# Shaping a nanobody interface against an Rv2175c C-terminal domain-containing protein

The target is an Rv2175c C-terminal domain-containing protein, or possibly one domain of it. The binder is a nanobody of 115 residues.

Target sequence: MTIELDEQTYATLAGPILDQEEFAAALGTTVKGVRSALSDQRIVGVKVGTPKVLHIPEAFLIEAHRANPADVKPEVDAGKRVILPSIQGTIIMLRDMGLNDHEIVIWLFTEHEELGDTPVAMLRRGNRSAVRRAAQSLL

Starting nanobody: QVQLVESGGGLVQAGGSLRLSCAASGFTFGIAVFAWYRQAPGKEREWVAAIKSRGGNTKYADSVKGRFTISRDNAKNTVYLQMNSLKPEDTAVYYCYVLSFDPYWGQGTQVTVSA

The predicted pose of the binder on its target:
């Protein structure tokens, strides 16, 4: 039995998926910066395609003014995007529970009954506590 | 145990229609994605269509877009593939695929489209 998550299934699950060069461009950094974010568990990706190359969900990026839901100001830097800060804690928690990168991505982008939405959507709206509680119930 | 029960395959004339079904059971996690793949003789298995279990997101291979429709009935954990305007090139074994934390594959159902 093949345990691969192919590119089309991944994109159906997670929406737009970006290779490291595309993600770096979207974040306004270098590929080295993206590799640092991966190493620091601020983001996670899955290798897909032909050839298999790491792709990272675009949904981990959020406009800078939305990264703090309590602070919405008109900004000269409209369209500036940052990594959603609450992703790191969730990735670390899931990995400490024994999930691999494939499983973490699937969990983050699957609707959960107790949340009424996907964990990533909840995090983007600032509801970190509900997502943390849902993750803790896995084990 | 996880079970996938595929049905709806068969022989059909070019231009005809078939509807495939795949009923899924035995999952402990919610289903995230339903998909269909196919494998023609002498070719690699290829993705055909996928649907997110909730929210209505669908994707189609270019070769079937406009002719095939993927849909689901979450109350029955069943995915469907409506295949219209069938061509001999659509002849293949069609596999149900369910992603629920882990991927699961059906046994396949034969679709044969005669000229």
């Amino acid at each position: 039995m093949t345990i691969e998550l192919d590119e089309q299934t991944y994109a159906t699950l997670a929406g737009p998926i970006l290779d490291q060069e595309e993600f770096a461009a979207a974040l306004g950094t270098t590929v080295k910066g993206v590799r640092s974010a991966l190493s620091d568990q601020r983001i996670v990706g899955v290798k897909v395609g032909t050839p298999k190359v790491l792709h990272i969900p675009e949904a981990f990026l959020i406009e800078a003014h939305r990264a703090n839901p309590a602070d919405v100001k008109p900004e000269v830097d409209a369209g500036k995007r940052v990594i959603l800060p609450s992703i790191q804690g969730t990735i670390i928690m899931l990995r400490d529970m024994g999930l691999n990168d494939h499983e973490i991505v699937i969990w983050l982008f699957t609707e959960h009954e107790e949340l009424g939405d996907t964990p990533v959507a909840m995090l983007r709206r600032g509801n970190r506590s509900a997502v943390r509680r849902a993750a803790q119930s896995l084990l | 145990q996880v079970q996938l029960v595929e049905s709806g395959g068969g022989l059909v004339q070019a231009g005809g229609s078939l509807r495939l079904s795949c009923a899924a059971s035995g999952f402990t996690f919610g289903i995230a994605v339903f998909a269909w793949y196919r494998q023609a003789p002498g070719k690699e298995r290829e993705w055909v269509a996928a649907i997110k279990s909730r929210g209505g997101n669908t994707k189609y291979a270019d070769s079937v877009k406009g002719r095939f429709t993927i849909s689901r009935d979450n109350a029955k954990n069943t995915v469907y593939l409506q295949m219209n305007s069938l061509k001999p090139e659509d002849t293949a074994v069609y596999y149900c695929y369910v992603l629920s934390f882990d991927p699961y594959w059906g046994q396949g159902t034969q679709v044969t489209v005669s000229a």

The site joins two stretches of the target: an N-terminal segment including Thr9, Thr12 and Leu13, and a helix and loop running from Glu103 to Glu111. Residues are numbered sequentially along each chain, without an antibody scheme. All structures and binding changes here are computed predictions, not observations.

## Variant 1

The binder receives leucine in place of Val33 in CDR1 and isoleucine in place of Leu99 in CDR3. Val33 rests on target Thr9 and Leu13, and Leu99 on target Ile106. The pair is expected to weaken binding. No reliable pose emerges, and the two effects cannot be separated. The start remains the running best.

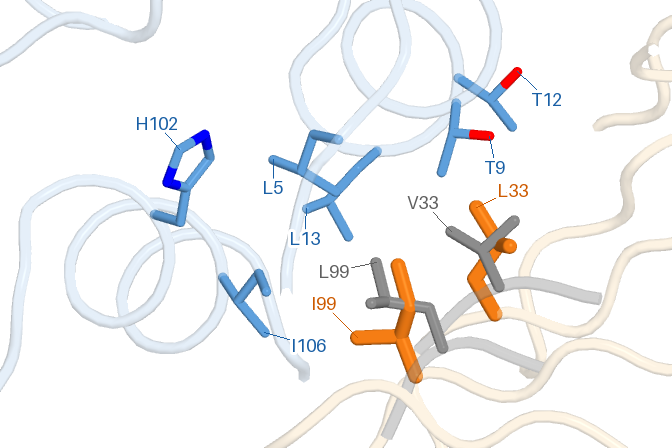
Leu33 and Ile99 near target Thr9, Leu13 and Ile106, with old side chains gray, new ones orange and target residues blue. These views use one predicted model apiece and draw its polar contacts as dashes; the text follows the consensus of the predictions, so the two can differ.

## Variant 2

Isoleucine goes in place of Val33, which contacts target Thr9 and Leu13. This binder is predicted to underperform the running best. Its placement is uncertain, but there may be little room for even one more carbon.

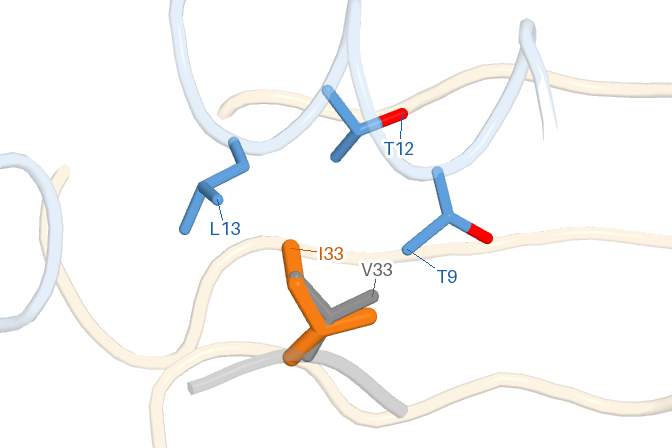
Isoleucine in place of Val33, beside target Thr9, Thr12 and Leu13.

## Variant 3

Arginine in place of Ala50 in CDR2 accompanies valine in place of Leu99. The original residues touch target Thr12 and Ile106, respectively. The substitutions reduce predicted affinity. Without a dependable pose, we can only suggest that arginine crowds the helix or that valine has too little reach.

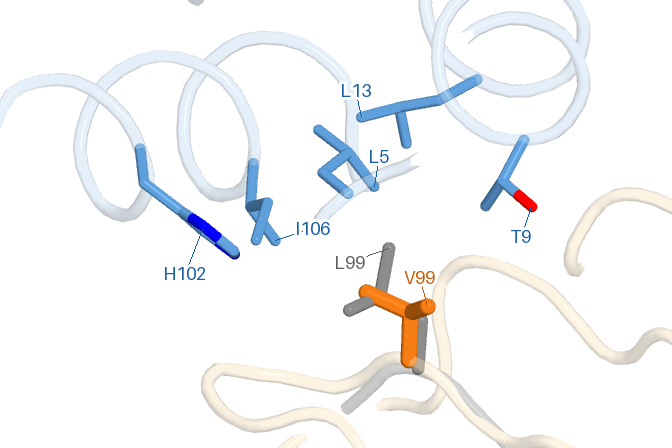
Valine in place of Leu99, overlaid on the earlier pose near target Leu5, Leu13 and Ile106.

## Variant 4

Leucine goes in place of both Ala50 and Phe101. Ala50 meets target Thr12, while Phe101 in CDR3 lies against the target's Leu99 and Glu103. Together they are expected to weaken binding. The complex is too uncertain to show which is responsible.

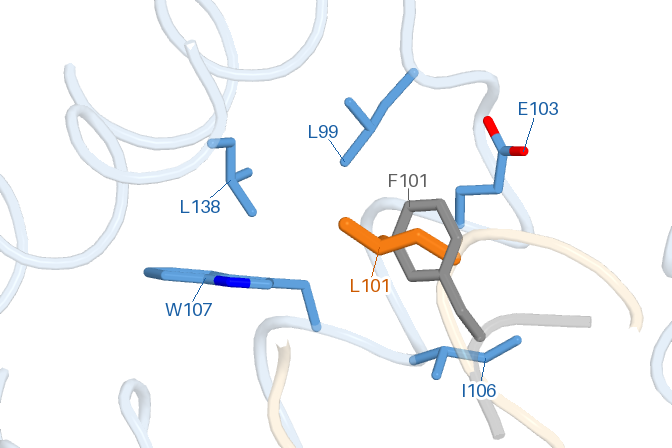
Leucine in place of Phe101, near target Leu99, Glu103 and Ile106.

## Variant 5

Leucine in place of Ala50, the neighbor of target Thr12, now comes with phenylalanine in place of Tyr104, a CDR3 residue without a consistent target contact. This binder is predicted to underperform the running best. It has no trustworthy pose, although suspicion falls on the recurring enlargement of position 50.

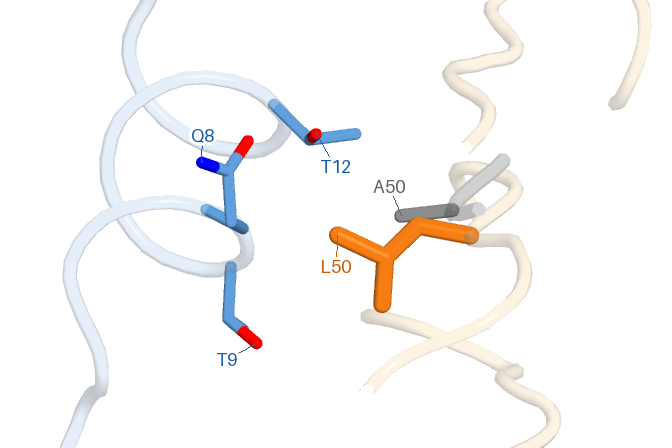
Leucine in place of Ala50, beside target Gln8, Thr9 and Thr12.

## Variant 6

The only substitution is leucine in place of Phe101, whose ring touches the target's Leu99 and Glu103. It greatly enhances predicted affinity, and this variant becomes the running best.

Leu101 keeps the Glu103 contact and exchanges target Leu99 for Ile106. Binder Phe29 also moves from target Leu138 to Trp107 and Thr110. A smaller, branched side chain probably fits this helix better than a flat ring. Since variant 4 differs only by Leu50, that residue appears to explain its predicted loss.

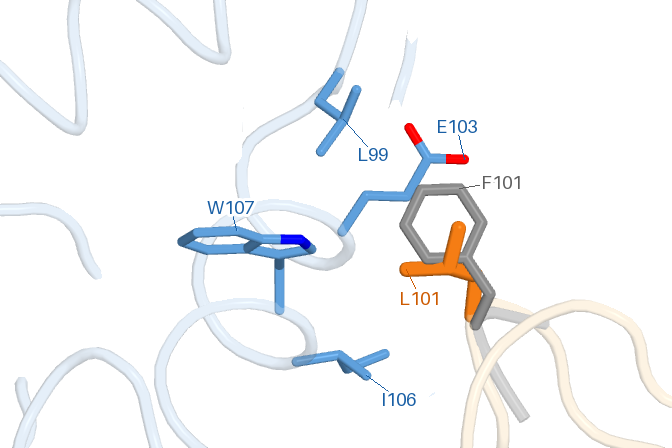
Leucine in place of Phe101, with target Leu99, Glu103, Ile106 and Trp107.

## Variant 7

With Leu101 carried forward, leucine goes in place of both Ile31 and Val33 in CDR1. Ile31 grazes target Thr110, and Val33 now sits against Thr9, Thr12 and Leu13. The pair is expected to weaken binding. Leu31 stays peripheral, while Leu33 loses target Leu13, suggesting that a longer side chain need not fit this patch better.

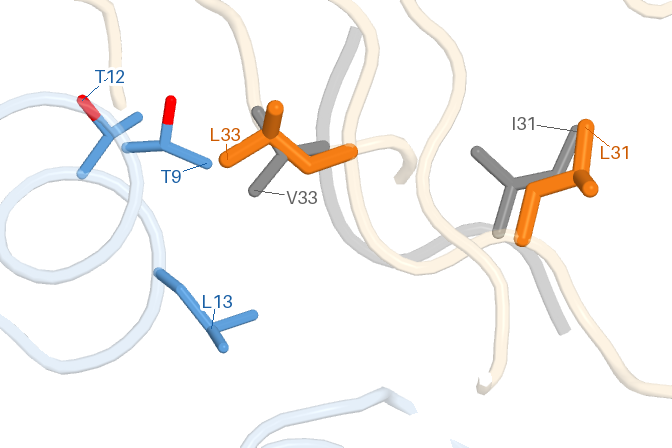
Leucines in place of Ile31 and Val33, with target Thr9, Thr12 and Leu13.

## Variant 8

Tyrosine goes in place of both Ile31 and Lys52. Ile31 only brushes target Thr110, whereas Lys52 in CDR2 hydrogen-bonds to the backbone of target Leu13 and Phe109. This binder is predicted to fall far below the running best. No convincing pose results. Lysine's flexible chain and terminal amine bridge both stretches of the site, which a rigid tyrosine may fail to do.

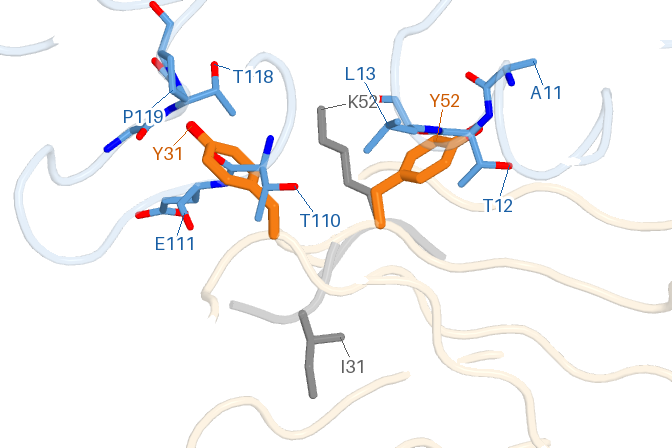
Tyrosines in place of Ile31 and Lys52, overlaid on the earlier pose near target Leu13, Thr110 and Glu111.

## Variant 9

Histidine goes in place of Val33, which nestles among target Thr9, Thr12 and Leu13. The substitution sharply reduces predicted affinity. Its contacts cannot be assigned, but a larger, polar ring plausibly suits neither the space nor the methyl groups around it.

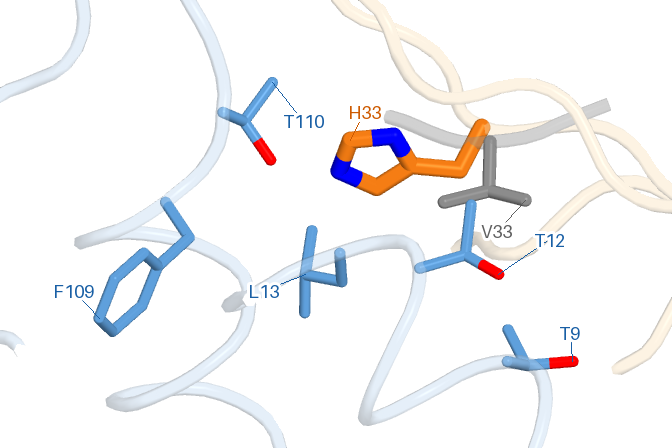
Histidine in place of Val33, overlaid on the earlier pose beside target Thr9, Thr12 and Leu13.

## Variant 10

CDR3 receives serine in place of Tyr97 and glutamine in place of Leu99. Tyr97 hydrogen-bonds to the backbone of target Glu4 and touches Thr9, while Leu99 meets target Ile106. The pair is expected to weaken binding greatly. The pose is unresolved; serine probably lacks tyrosine's reach, and glutamine may bring a polar amide onto a hydrophobic surface.

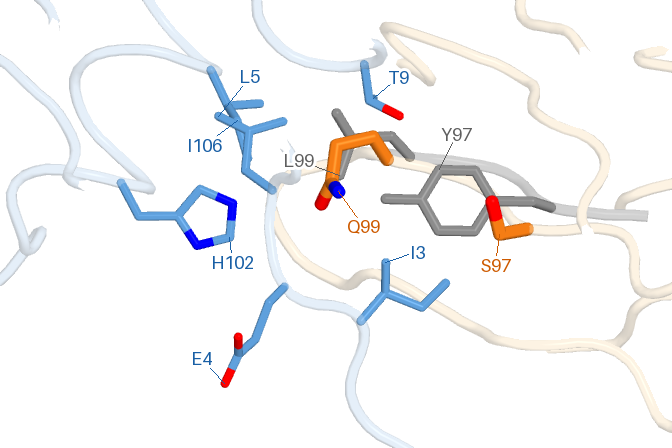
Ser97 and Gln99 replacing tyrosine and leucine, near target Glu4, Thr9 and Ile106.

## Variant 11

Leucine in place of Ile31 accompanies glycine in place of Arg54. Ile31 skims target Thr110, and Arg54 in CDR2 forms a salt bridge with target Glu111. This binder is predicted to outbind the running best by a wide margin, and both substitutions carry forward.

Leu31 and Gly54 make only glancing contact with Thr110 and Glu111. Elsewhere, binder Leu99 gains target Leu5 and Leu13, while binder Phe29 loses Trp107 and Thr110, and binder Tyr97 loses Thr9. Glycine may relax its loop and let the hydrophobic center settle, outweighing the salt bridge. Neither substitution is tested alone, however, so the credit belongs to the pair.

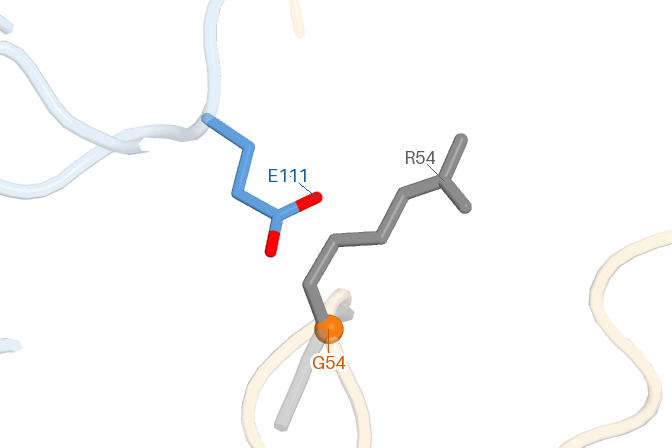
Glycine in place of Arg54, beside target Glu111.

## Variant 12

Serine goes in place of Lys52 and valine in place of Leu99. Lys52 bonds to the target backbone at Leu13 and Phe109, and Leu99 now spans target Leu5, Thr9, Leu13 and Ile106. The substitutions strongly reduce predicted affinity.

Ser52 scarcely reaches Thr12, and Val99 keeps only Ile106. Binder Ala32 and Val33 lose target Thr110 and Thr9, respectively, although Leu31 gains Glu111. Both new side chains seem too short to connect the two stretches of the site.

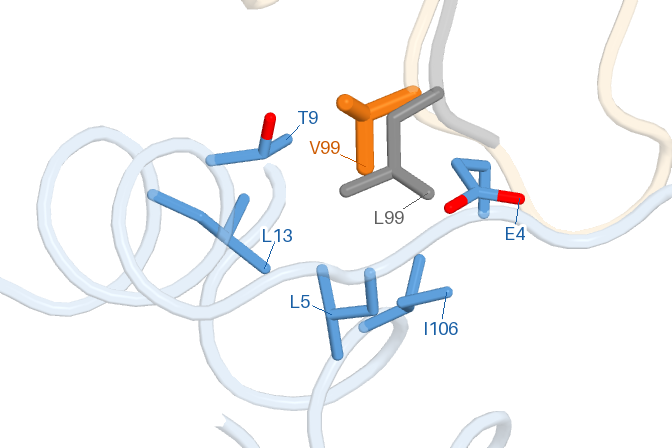
Valine in place of Leu99, with target Leu5, Thr9, Leu13 and Ile106.

## Variant 13

Serine goes in place of Leu31, which lies at the margin of target Thr110. This is expected to weaken binding greatly. Ser31 makes the same faint contact, so the contacts do not explain the result.

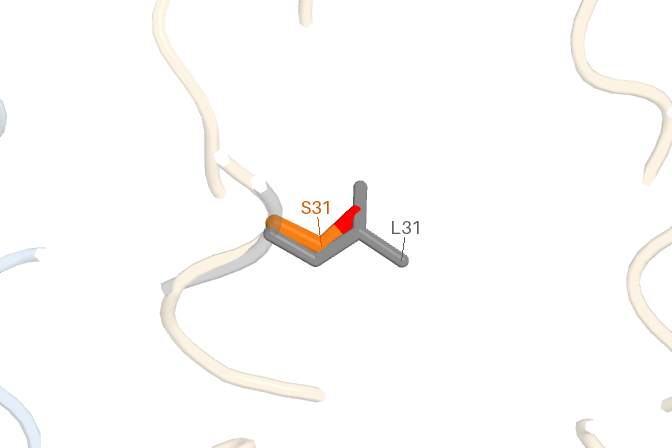
Serine in place of Leu31, with no target residue close enough to draw.

## Variant 14

Leucine in place of Ala32 accompanies arginine in place of Lys52. Ala32 in CDR1 rests on target Thr110, and Lys52 bonds to the backbone of Leu13 and Phe109. This binder is predicted to underperform the running best severely. It cannot be placed reliably. Leucine may crowd Thr110, and arginine, though still positive, has a different hydrogen-bonding geometry from lysine.

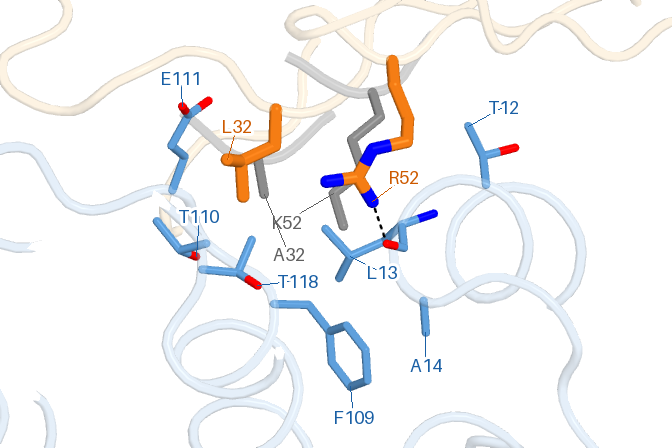
Leu32 and Arg52 replacing alanine and lysine, near target Leu13, Phe109 and Thr110.

## Variant 15

Leucine in place of Val33 now comes alone, where valine touches target Thr9, Thr12 and Leu13. The substitution greatly reduces predicted affinity.

Leu33 retains all three neighbors, but binder Leu99 loses target Leu5 and Leu13, and Leu101 loses Ile106. Binder Phe29 regains target Leu138, and Asp102 approaches the similarly charged target Glu103. The added bulk probably shifts CDR3 off its seat: a substitution can keep its own contacts while disrupting others.

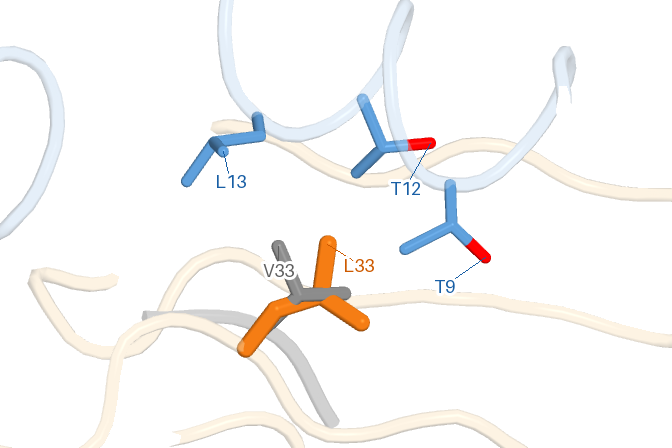
Leucine in place of Val33, against target Thr9, Thr12 and Leu13.

## Variant 16

Isoleucine returns in place of Leu31, with tryptophan in place of Ser100 in CDR3. The outgoing residues lightly touch target Thr110 and Ile106, respectively. The pair is expected to weaken binding greatly. No credible pose is found. Tryptophan may be too bulky, but the reversal at position 31 could also contribute.

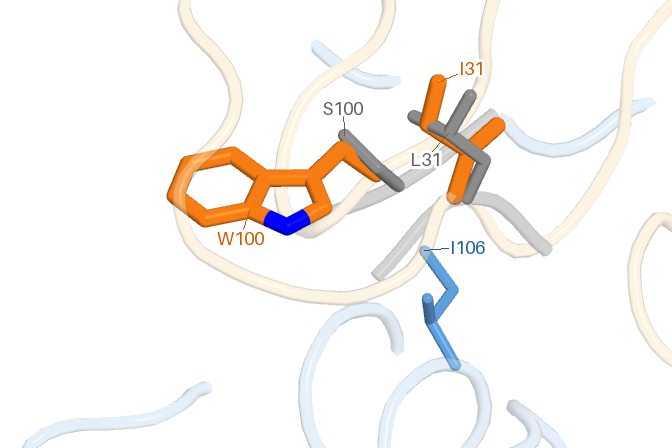
Ile31 and Trp100 replacing leucine and serine, with target Ile106.

## Variant 17

Leucine in place of Val33 joins valine in place of Leu99. Both original residues touch target Thr9 and Leu13; Val33 also meets Thr12, and Leu99 reaches Leu5 and Ile106. This binder is predicted to fall far short of the running best.

Leu33 keeps its neighbors, Val99 holds only Ile106, and binder Lys52 gains target Thr12 but loses its bond to Phe109. Lengthening one side chain apparently does not compensate for shortening the other.

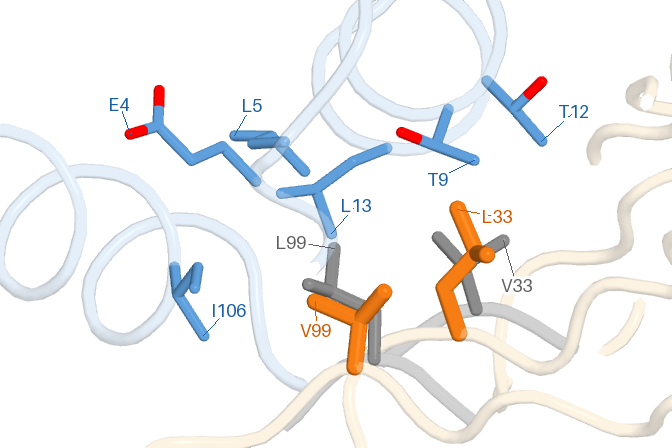
Leu33 and Val99 replacing valine and leucine, near target Thr9, Leu13 and Ile106.

## What this target wants

The best design overall is variant 11, predicted to bind far better than the start. It carries leucine in place of Ile31, glycine in place of Arg54 and leucine in place of Phe101.

Final nanobody: QVQLVESGGGLVQAGGSLRLSCAASGFTFGLAVFAWYRQAPGKEREWVAAIKSGGGNTKYADSVKGRFTISRDNAKNTVYLQMNSLKPEDTAVYYCYVLSLDPYWGQGTQVTVSA

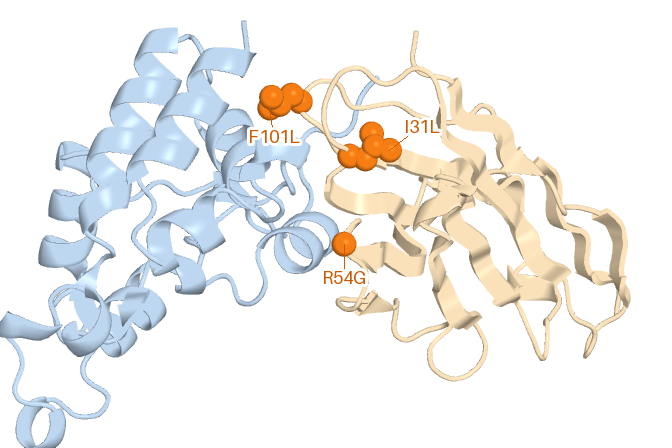
The final complex, with the target pale blue, the binder pale orange and side chains that differ from the start as orange spheres.

The predictions favor closely sized aliphatic side chains at the center of the binder's interface: valine at 33 against target Thr9, Thr12 and Leu13, leucine at 99 reaching from target Leu5 to Ile106, and leucine at 101 against target Glu103 and Ile106. Binder Lys52 links the two stretches through backbone hydrogen bonds, while the small Ala32 and Ala50 sit against target Thr110 and Thr12.

Around this center, binder Tyr37 hydrogen-bonds to target Asp6 and Thr9, Trp47 meets Gln8, and Lys59 lies along Ala11 and Thr12; none of these three is varied. At the edge, the predictions prefer Leu31 with Gly54, even without the salt bridge to target Glu111.

They disfavor extra bulk at binder positions 33 and 50, and serine at 31. Replacing Lys52 or Leu99 in the binder also looks unfavorable, although that evidence comes entirely from paired substitutions.